A surface that mixes greasy and charged side chains across strand, loop and helix poses a chemical problem: a binder must bury the nonpolar parts while replacing the water it strips from polar ones. Here that surface belongs to a PilZ domain-containing protein from Pseudoxanthomas, faced by an 80-residue minibinder. All structures and binding changes below are computed, not measured.

Target: MQPSAGAATLDIVMKNAQQTLPERFAWHRTPAGYDLRLDDVTIAEVRPLNTGLVLRMLVRGGDIAPFEMVVRCEERAIGWATQWTRQRAGMLCRHVDRQRMDVALPSLVVETTALAVAV

Starting binder: GPVSEEDLERMKELWKYEADFILIRLSDSKTRAFIEFKDENTKILFPISFKVDPKKPPVTLDLDGKLIITFEGGEIIISN

Backbone model:
């Protein structure tokens, strides 16, 4: 019976994951679980699923589609998401930056439409 | 049904001995789930798909850690 051995291991896993990730990426512990963020954008979530966990990869656009994975423990979920993200970090940054520009351009159209209606 | 006995035995062995992850992707209409059993190195061990009810999670773990796969018309429960 090994109490909380997973908790000490998880602190090490989180520290190693953060050291592995490029500067713009960070894991955040939340009441609901864990979030992986690129700047202020949540790109992955780890959440409880009864006795296990679900990892959700949330990035959408281009050739990237969201998906979920059922995982047995935090170490596996965080480790996998960290590795997946590290291998694609440049592409993820460019994609998120492009996505912000695409949304901003359509959002500017919305403001233009509102101005036109107000006239 | 939608799962042959051969596929069921394959999934039981994978979950018991080899797989660390189950990747889940839904079709655009959310009426079919695509499931991949993966090892610790994320190698695909076994791909399979099922018709599913969009209102239910297609894969979960129960309170005892048993894998529950929910498809249209039934459930499969896999112990480890």
């Amino acid at each position: 019976m090994q109490p909380s051995a997973g908790a000490a291991t998880l602190d090490i896993v989180m520290k190693n994951a953060q050291q592995t990730l490029p500067e713009r990426f960070a894991w955040h512990r939340t009441p609901a679980g864990y979030d992986l963020r690129l700047d202020d954008v949540t790109i992955a979530e780890v959440r409880p699923l009864n006795t296990g966990l679900v990892l959700r990869m949330l990035v959408r656009g281009g050739d990237i589609a969201p998906f979920e994975m059922v995982v047995r423990c935090e170490e596996r979920a965080i480790g996998w998401a960290t590795q997946w993200t590290r291998q694609r970090a440049g592409m993820l940054c460019r994609h998120v930056d492009r996505q912000r520009m695409d949304v901003a351009l359509p959002s500017l159209v919305v403001e233009t439409t509102a101005l036109a209606v107000a006239v | 049904g939608p799962v042959s006995e051969e596929d069921l035995e394959r999934m039981k062995e994978l979950w018991k001995y080899e797989a660390d992850f189950i990747l889940i992707r839904l079709s655009d209409s959310k009426t079919r789930a695509f499931i991949e059993f993966k090892d610790e190195n994320t190698k695909i061990l076994f791909p399979i798909s099922f018709k599913v009810d969009p209102k239910k999670p297609p894969v979960t773990l129960d309170l005892d850690g048993k894998l529950i796969i929910t498809f249209e018309g039934g459930e499969i429960i896999i112990s480890n």

Each variant is compared with the parent, the best design so far. Residues belong to the binder unless marked as the target's.

Problem: What follows from I22H and R25Y in strand 1, with N80Y at the C-terminus?

Solution: Predicted affinity falls sharply. Ile22 pairs its backbone with target Val70 in the parent, while Arg25 and Asn80 only graze the target. Three new rings may be hard to accommodate, but the variant cannot be placed reliably.

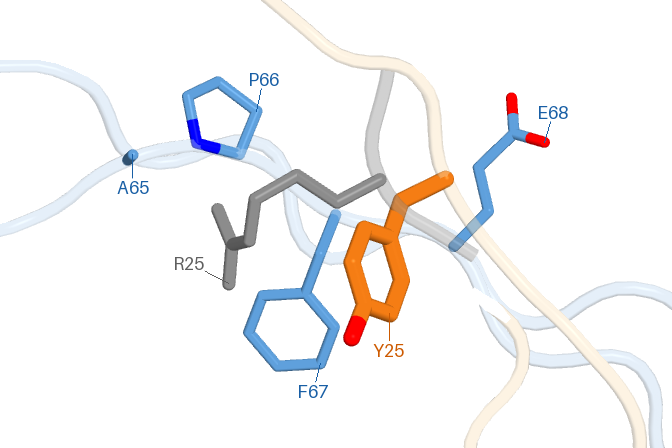
R25Y, overlaid on the parent's pose, near target Pro66 and Phe67, with the old side chain gray, the new orange and the target blue. Only one of the repeated predictions is pictured each time, with dashes for its possible hydrogen bonds; only those that persist from model to model count as bonds in the text.

Problem: How do the loop edit A19L and the strand 1 edits D20N and R25W fare?

Solution: The variant is predicted to bind worse. Neutral asparagine cannot keep Asp20's salt bridge to target Arg76. That is a plausible cost, although the pose is uncertain and two peripheral positions also change.

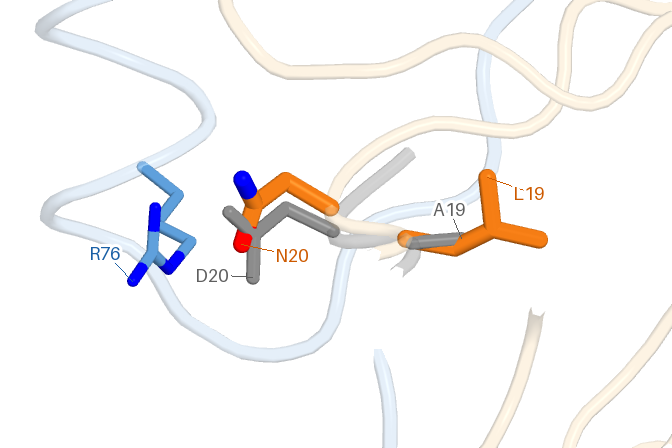
D20N and A19L with target Arg76.

Problem: What about L23D in strand 1 with D62T in strand 4?

Solution: A predicted loss follows, with no dependable pose. Leu23 rests against target Phe67 and Met69, where a carboxylate would probably be costly to bury. Asp62 bonds to target Thr51 through its backbone, as threonine could in principle.

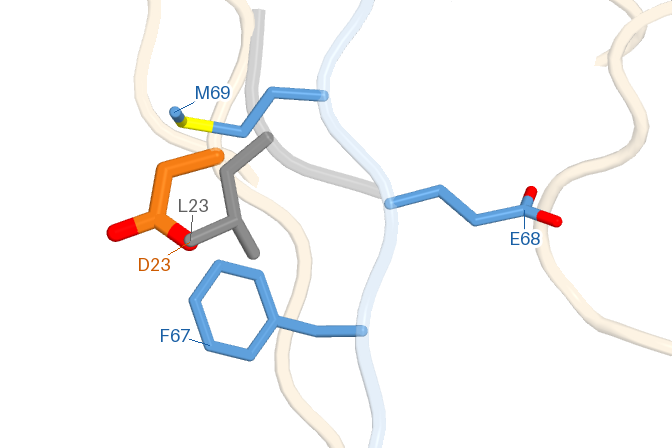
L23D beside target Phe67, Glu68 and Met69.

Problem: What do F21G in strand 1 and D64T in a loop do?

Solution: They bring a large predicted loss. Phe21 nestles among target Met69, Val71, Arg76 and Trp80, whereas Asp64 is marginal. Glycine removes the ring and may loosen the strand, though the resulting arrangement is unclear.

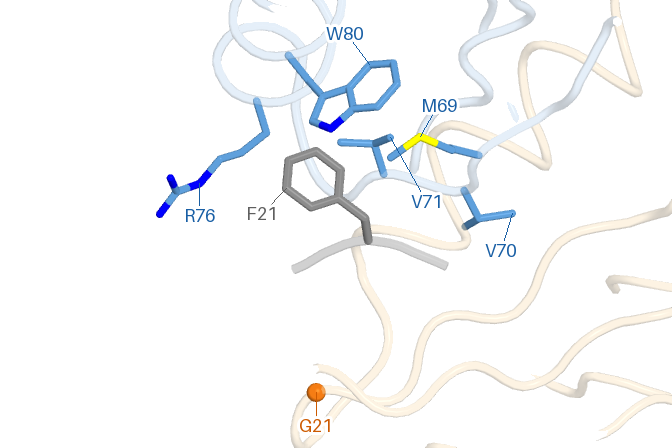
F21G on the parent's pose, with target Met69, Val71, Arg76 and Trp80.

Problem: Does I48L in strand 3, with V59E in strand 4, alter predicted binding?

Solution: Predicted affinity falls. Ile48 has no lasting target contact, but Val59 meets target Val70. Charge may suit that nonpolar spot poorly; no trustworthy pose is available to check.

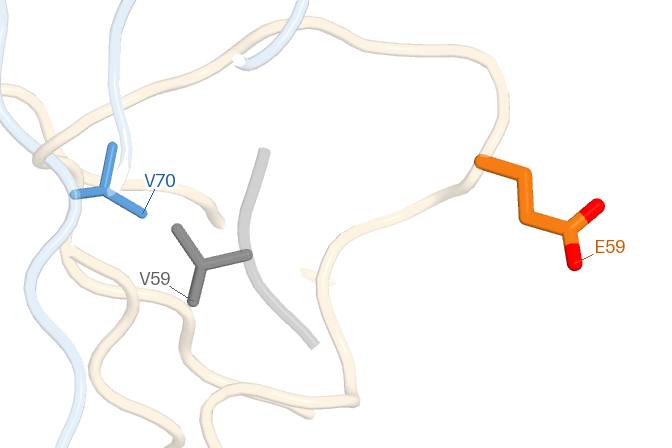
V59E on the parent's pose, beside target Val70.

Problem: What happens with A19G in a loop, plus L61I and L63Q in strand 4?

Solution: This variant is predicted to bind worse. Leu61 touches target Val70 and bonds through its backbone to target Asn50; the other two positions are peripheral. Isoleucine branches nearer the backbone and might disturb that fit, but its placement is uncertain.

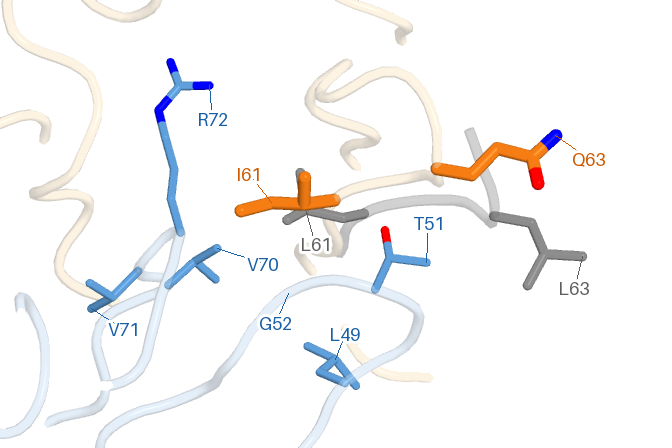
L61I and L63Q near target Leu49, Thr51 and Val70.

Problem: Suppose strand 1 takes F21E and L23P, and the terminus N80M?

Solution: Predicted affinity drops steeply, leaving no credible pose. Both Phe21 and Leu23 cover target Met69 in the parent. Glutamate brings charge to that patch and proline tends to break strands, so either could contribute.

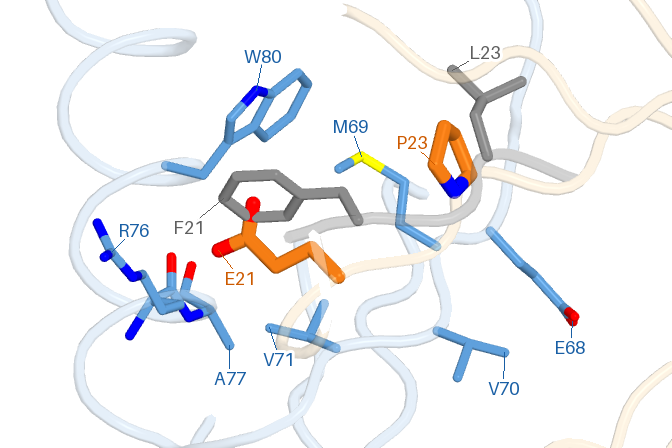
F21E and L23P on the parent's pose, with target Met69, Val71 and Trp80.

Problem: What comes of W15Q in helix 1 with terminal N80Q?

Solution: The result is a predicted loss. Trp15 lies against target Arg72 and also makes a backbone hydrogen bond to it. Glutamine lacks the broad aromatic face that suits arginine, a possible cause that the uncertain pose cannot confirm.

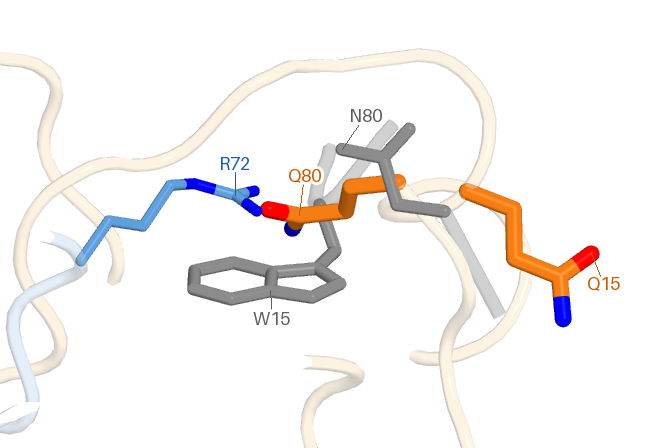
W15Q and N80Q on the parent's pose, with target Arg72.

Problem: How does the binder respond to A19D in a loop and L23F in strand 1?

Solution: It is predicted to bind far worse, with no settled placement. Phenylalanine may be too bulky where Leu23 meets target Phe67 and Met69. Alternatively, aspartate may distort the loop where Ala19 brushes target Arg72.

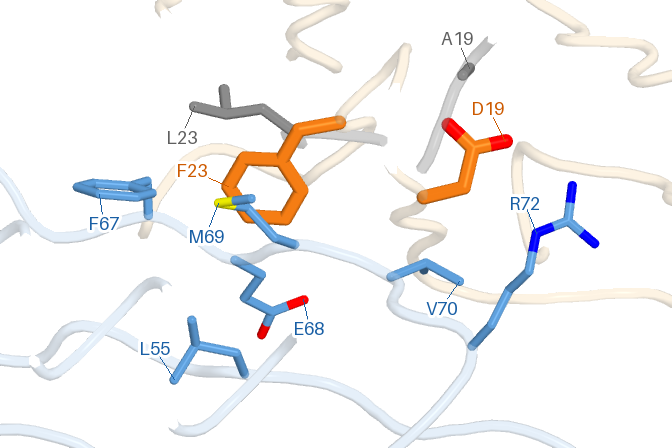
L23F and A19D on the parent's pose, with target Phe67, Met69 and Arg72.

Problem: What do the loop edits T42N and K43N do alongside T60V in strand 4?

Solution: Predicted affinity rises sharply, and this variant becomes the parent. Thr42 gives up target Trp80, Thr60 gives up target Leu49 and Asn50, and none of the new residues holds a lasting contact. Instead the binder shifts: Trp15 reaches target Thr51 and Val70, and Ala19's backbone bonds to target Arg72. Meanwhile Phe21 leaves target Arg76 and Trp80, and Leu23 leaves target Met69. The new seating may explain the gain, but no single edit can be credited.

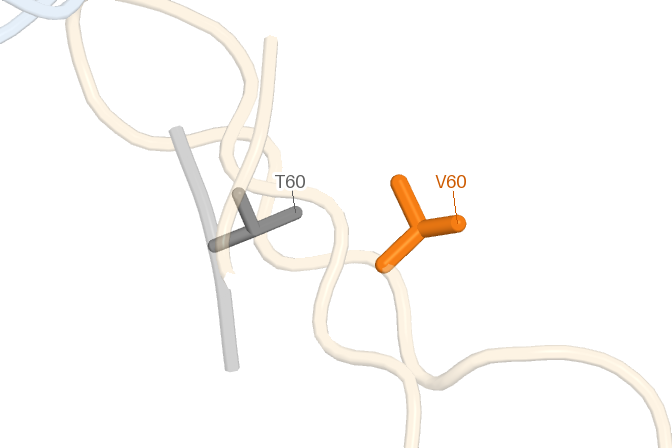
T60V, with the old binder laid onto the new pose.

Problem: What is the effect of W15Y in helix 1 with terminal N80D?

Solution: Predicted affinity is about level, and the parent stays. Tyr15 keeps target Arg72 but loses target Thr51 and Val70. Asp80 adds hydrogen bonds to target Asn50 and Thr51, while Leu26 parts from target Pro66. These changes may cancel.

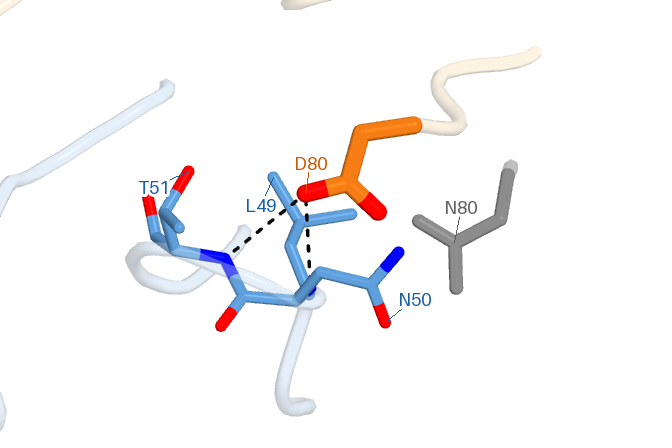
N80D beside target Leu49, Asn50 and Thr51.

Problem: How do A19Q in a loop and L67T in strand 5 fare?

Solution: The predicted loss is large. In the parent, Leu67 sits against target Leu49, Thr51 and Val70, and Ala19 bonds to target Arg72. Smaller, polar threonine probably fills leucine's space poorly, though without a reliable pose glutamine remains suspect too.

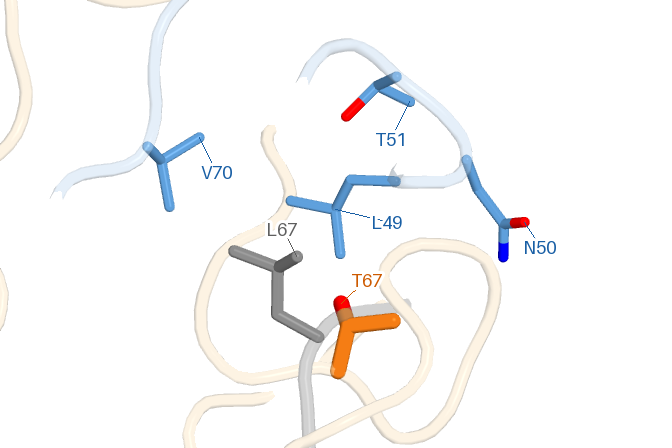
L67T with target Leu49, Thr51 and Val70.

Problem: What if the loop edit A19L joins I22P and L26E in strand 1?

Solution: Predicted affinity plunges, and the pose becomes uncertain. The three parent residues make backbone hydrogen bonds to target Arg72, Val70 and Pro66, respectively. Proline lacks an amide hydrogen, so broken strand pairing is a likely contributor.

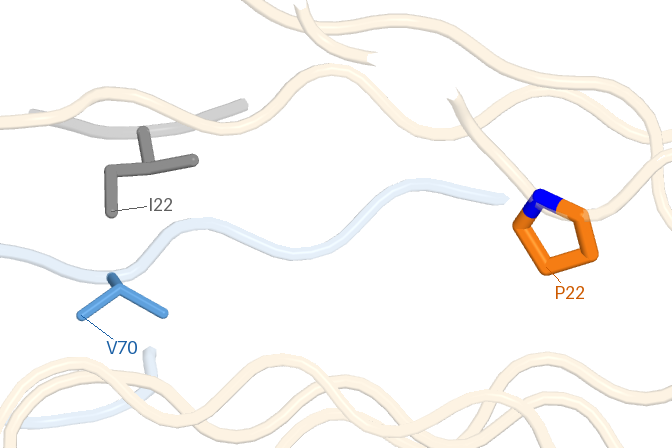
I22P on the parent's pose, beside target Val70.

Problem: What follows from L14Q in helix 1, D64Y in a loop and I78L in strand 6?

Solution: Predicted binding hardly moves, so the edits are dropped. Leu78 covers target Val54, Glu68 and Val70 as isoleucine does, suggesting that either shape serves. Gln14 and Tyr64 make no persistent contact.

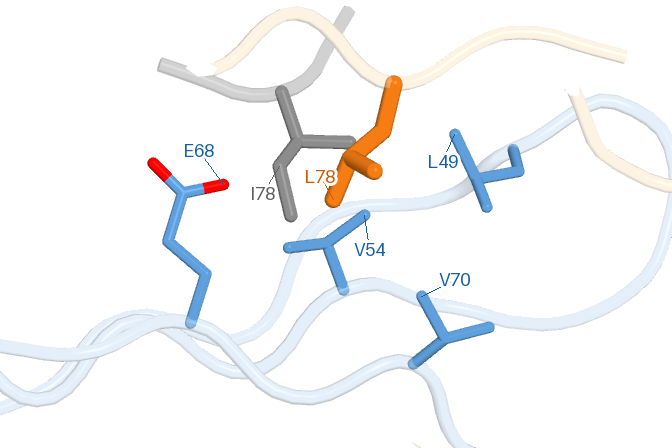
I78L among target Leu49, Val54, Glu68 and Val70.

Problem: What about the neighbouring loop edits D64T and G65S?

Solution: Predicted affinity holds roughly steady, and the parent is retained. The old residues merely skim target Asn50 and Thr51, and the new ones hold no contact. This tolerance points toward F21G as the cause of the earlier loss with D64T, albeit in another parent.

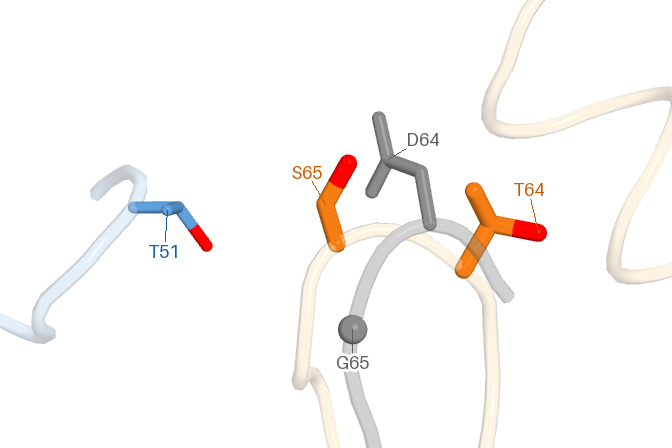
D64T and G65S near target Thr51, with the old binder laid onto the new pose.

Problem: What comes of E13S in helix 1 and D28E in a loop?

Solution: The variant is predicted to bind better and becomes the parent. Neither position steadily contacts the target, before or after. The pose shifts, with Asn80 gaining hydrogen bonds to target Thr51, while Trp15 loses its own and Leu26 leaves target Pro66. The contacts do not reveal how the edits cause this.

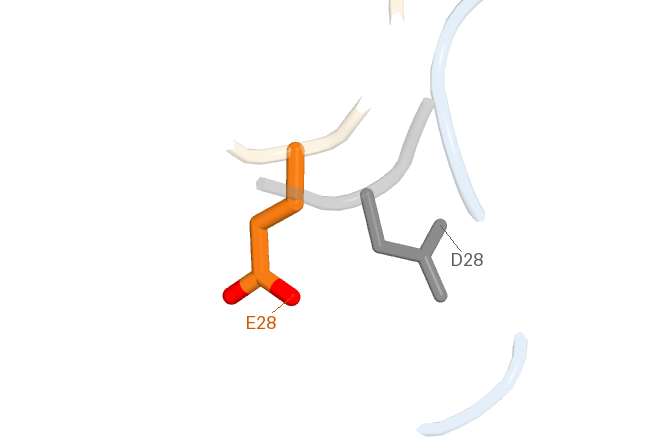
D28E, with the old binder laid onto the new pose.

Problem: How do F21Y and I24L in strand 1 fare with K66S in strand 5?

Solution: Predicted binding is essentially unchanged, and the parent stays. Tyr21 keeps target Met69 and Val71, reaches target Arg76 and hydrogen-bonds to target Trp80, perhaps only repaying the cost of desolvating its hydroxyl. Leu24 preserves backbone pairing with target Glu68, and position 66 remains peripheral.

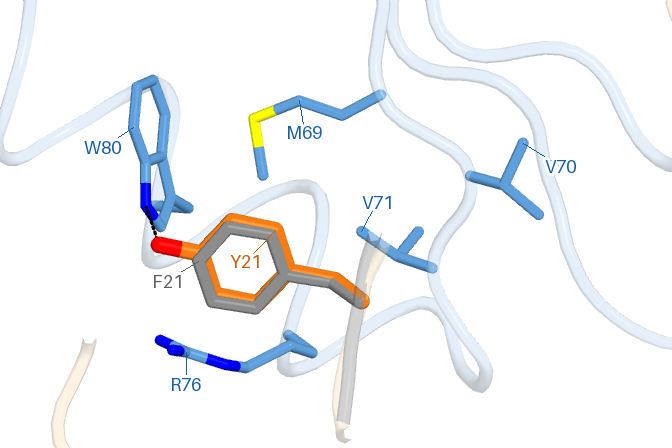
F21Y with target Met69, Val71, Arg76 and Trp80.

Problem: And if I24L is paired with L67A in strand 5?

Solution: A large predicted loss results. Leu24 still pairs with target Glu68, but Ala67 loses leucine's contact with target Val70, and Arg25, Ile78 and Asn80 each shed a contact. Since the previous variant tolerates I24L, and L67T also accompanies a large loss, missing bulk at position 67 is the likely cause.

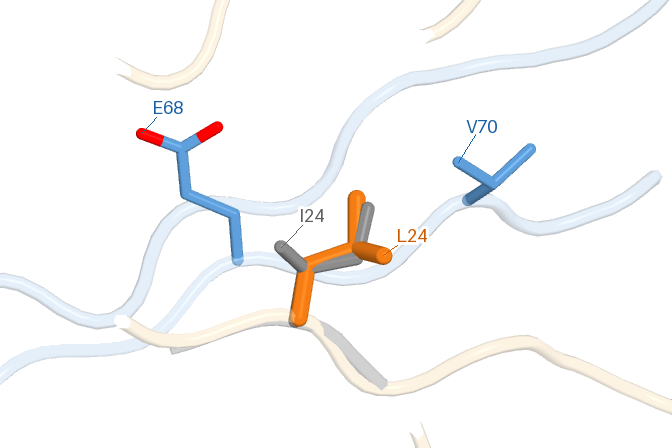
I24L beside target Glu68 and Val70.

Problem: What do the loop charge reversals E40K and K56E do?

Solution: Predicted affinity stays about the same, and neither edit is kept. Position 40 only brushes target Arg76 with either charge, its starting salt bridge already gone, and position 56 has no regular contact. Both seem too peripheral to matter.

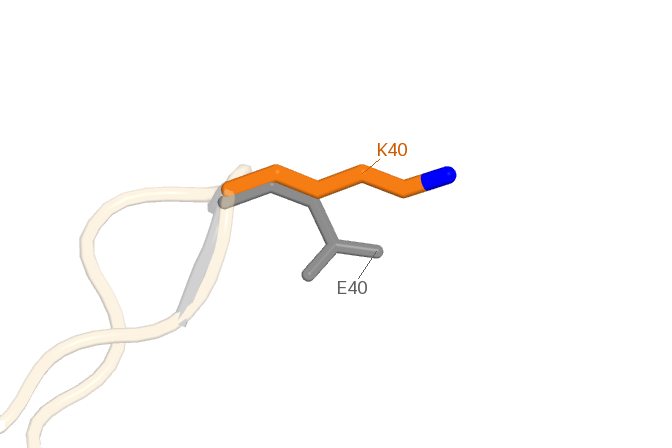
E40K, with no target residue near enough to draw.

The best design carries E13S, D28E, T42N, K43N and T60V, and is predicted to bind far better than the start, with a confidently modelled interface.

Final binder: GPVSEEDLERMKSLWKYEADFILIRLSESKTRAFIEFKDENNNILFPISFKVDPKKPPVVLDLDGKLIITFEGGEIIISN

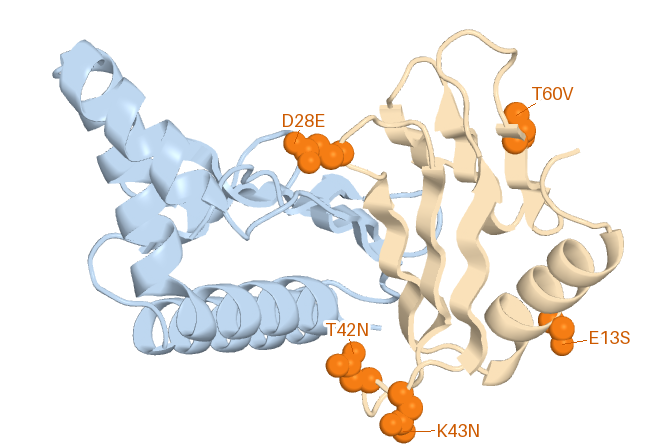
The final complex, with the target pale blue, the binder pale orange and side chains that differ from the start as orange spheres.

The predictions favor an intact first strand, with the backbones of Ile22 and Ile24 paired to target Val70 and Glu68. Alongside, they favor an aromatic ring at 21 and leucine at 23 over target Phe67, Met69 and Val71. An aromatic residue at 15 and a small alanine at 19 meet target Arg72, while Asp20 pairs with target Arg76. Full-sized aliphatic side chains at 67 and 78 cover target Val70, and asparagine or aspartate at 80 bonds to target Asn50 and Thr51.

The variants argue against proline in the paired strand, charge on the nonpolar patches and trimming positions 21 or 67, though each lesson is inferred from combined edits. Both predicted gains leave these core residues intact and come with edits elsewhere that reseat the binder.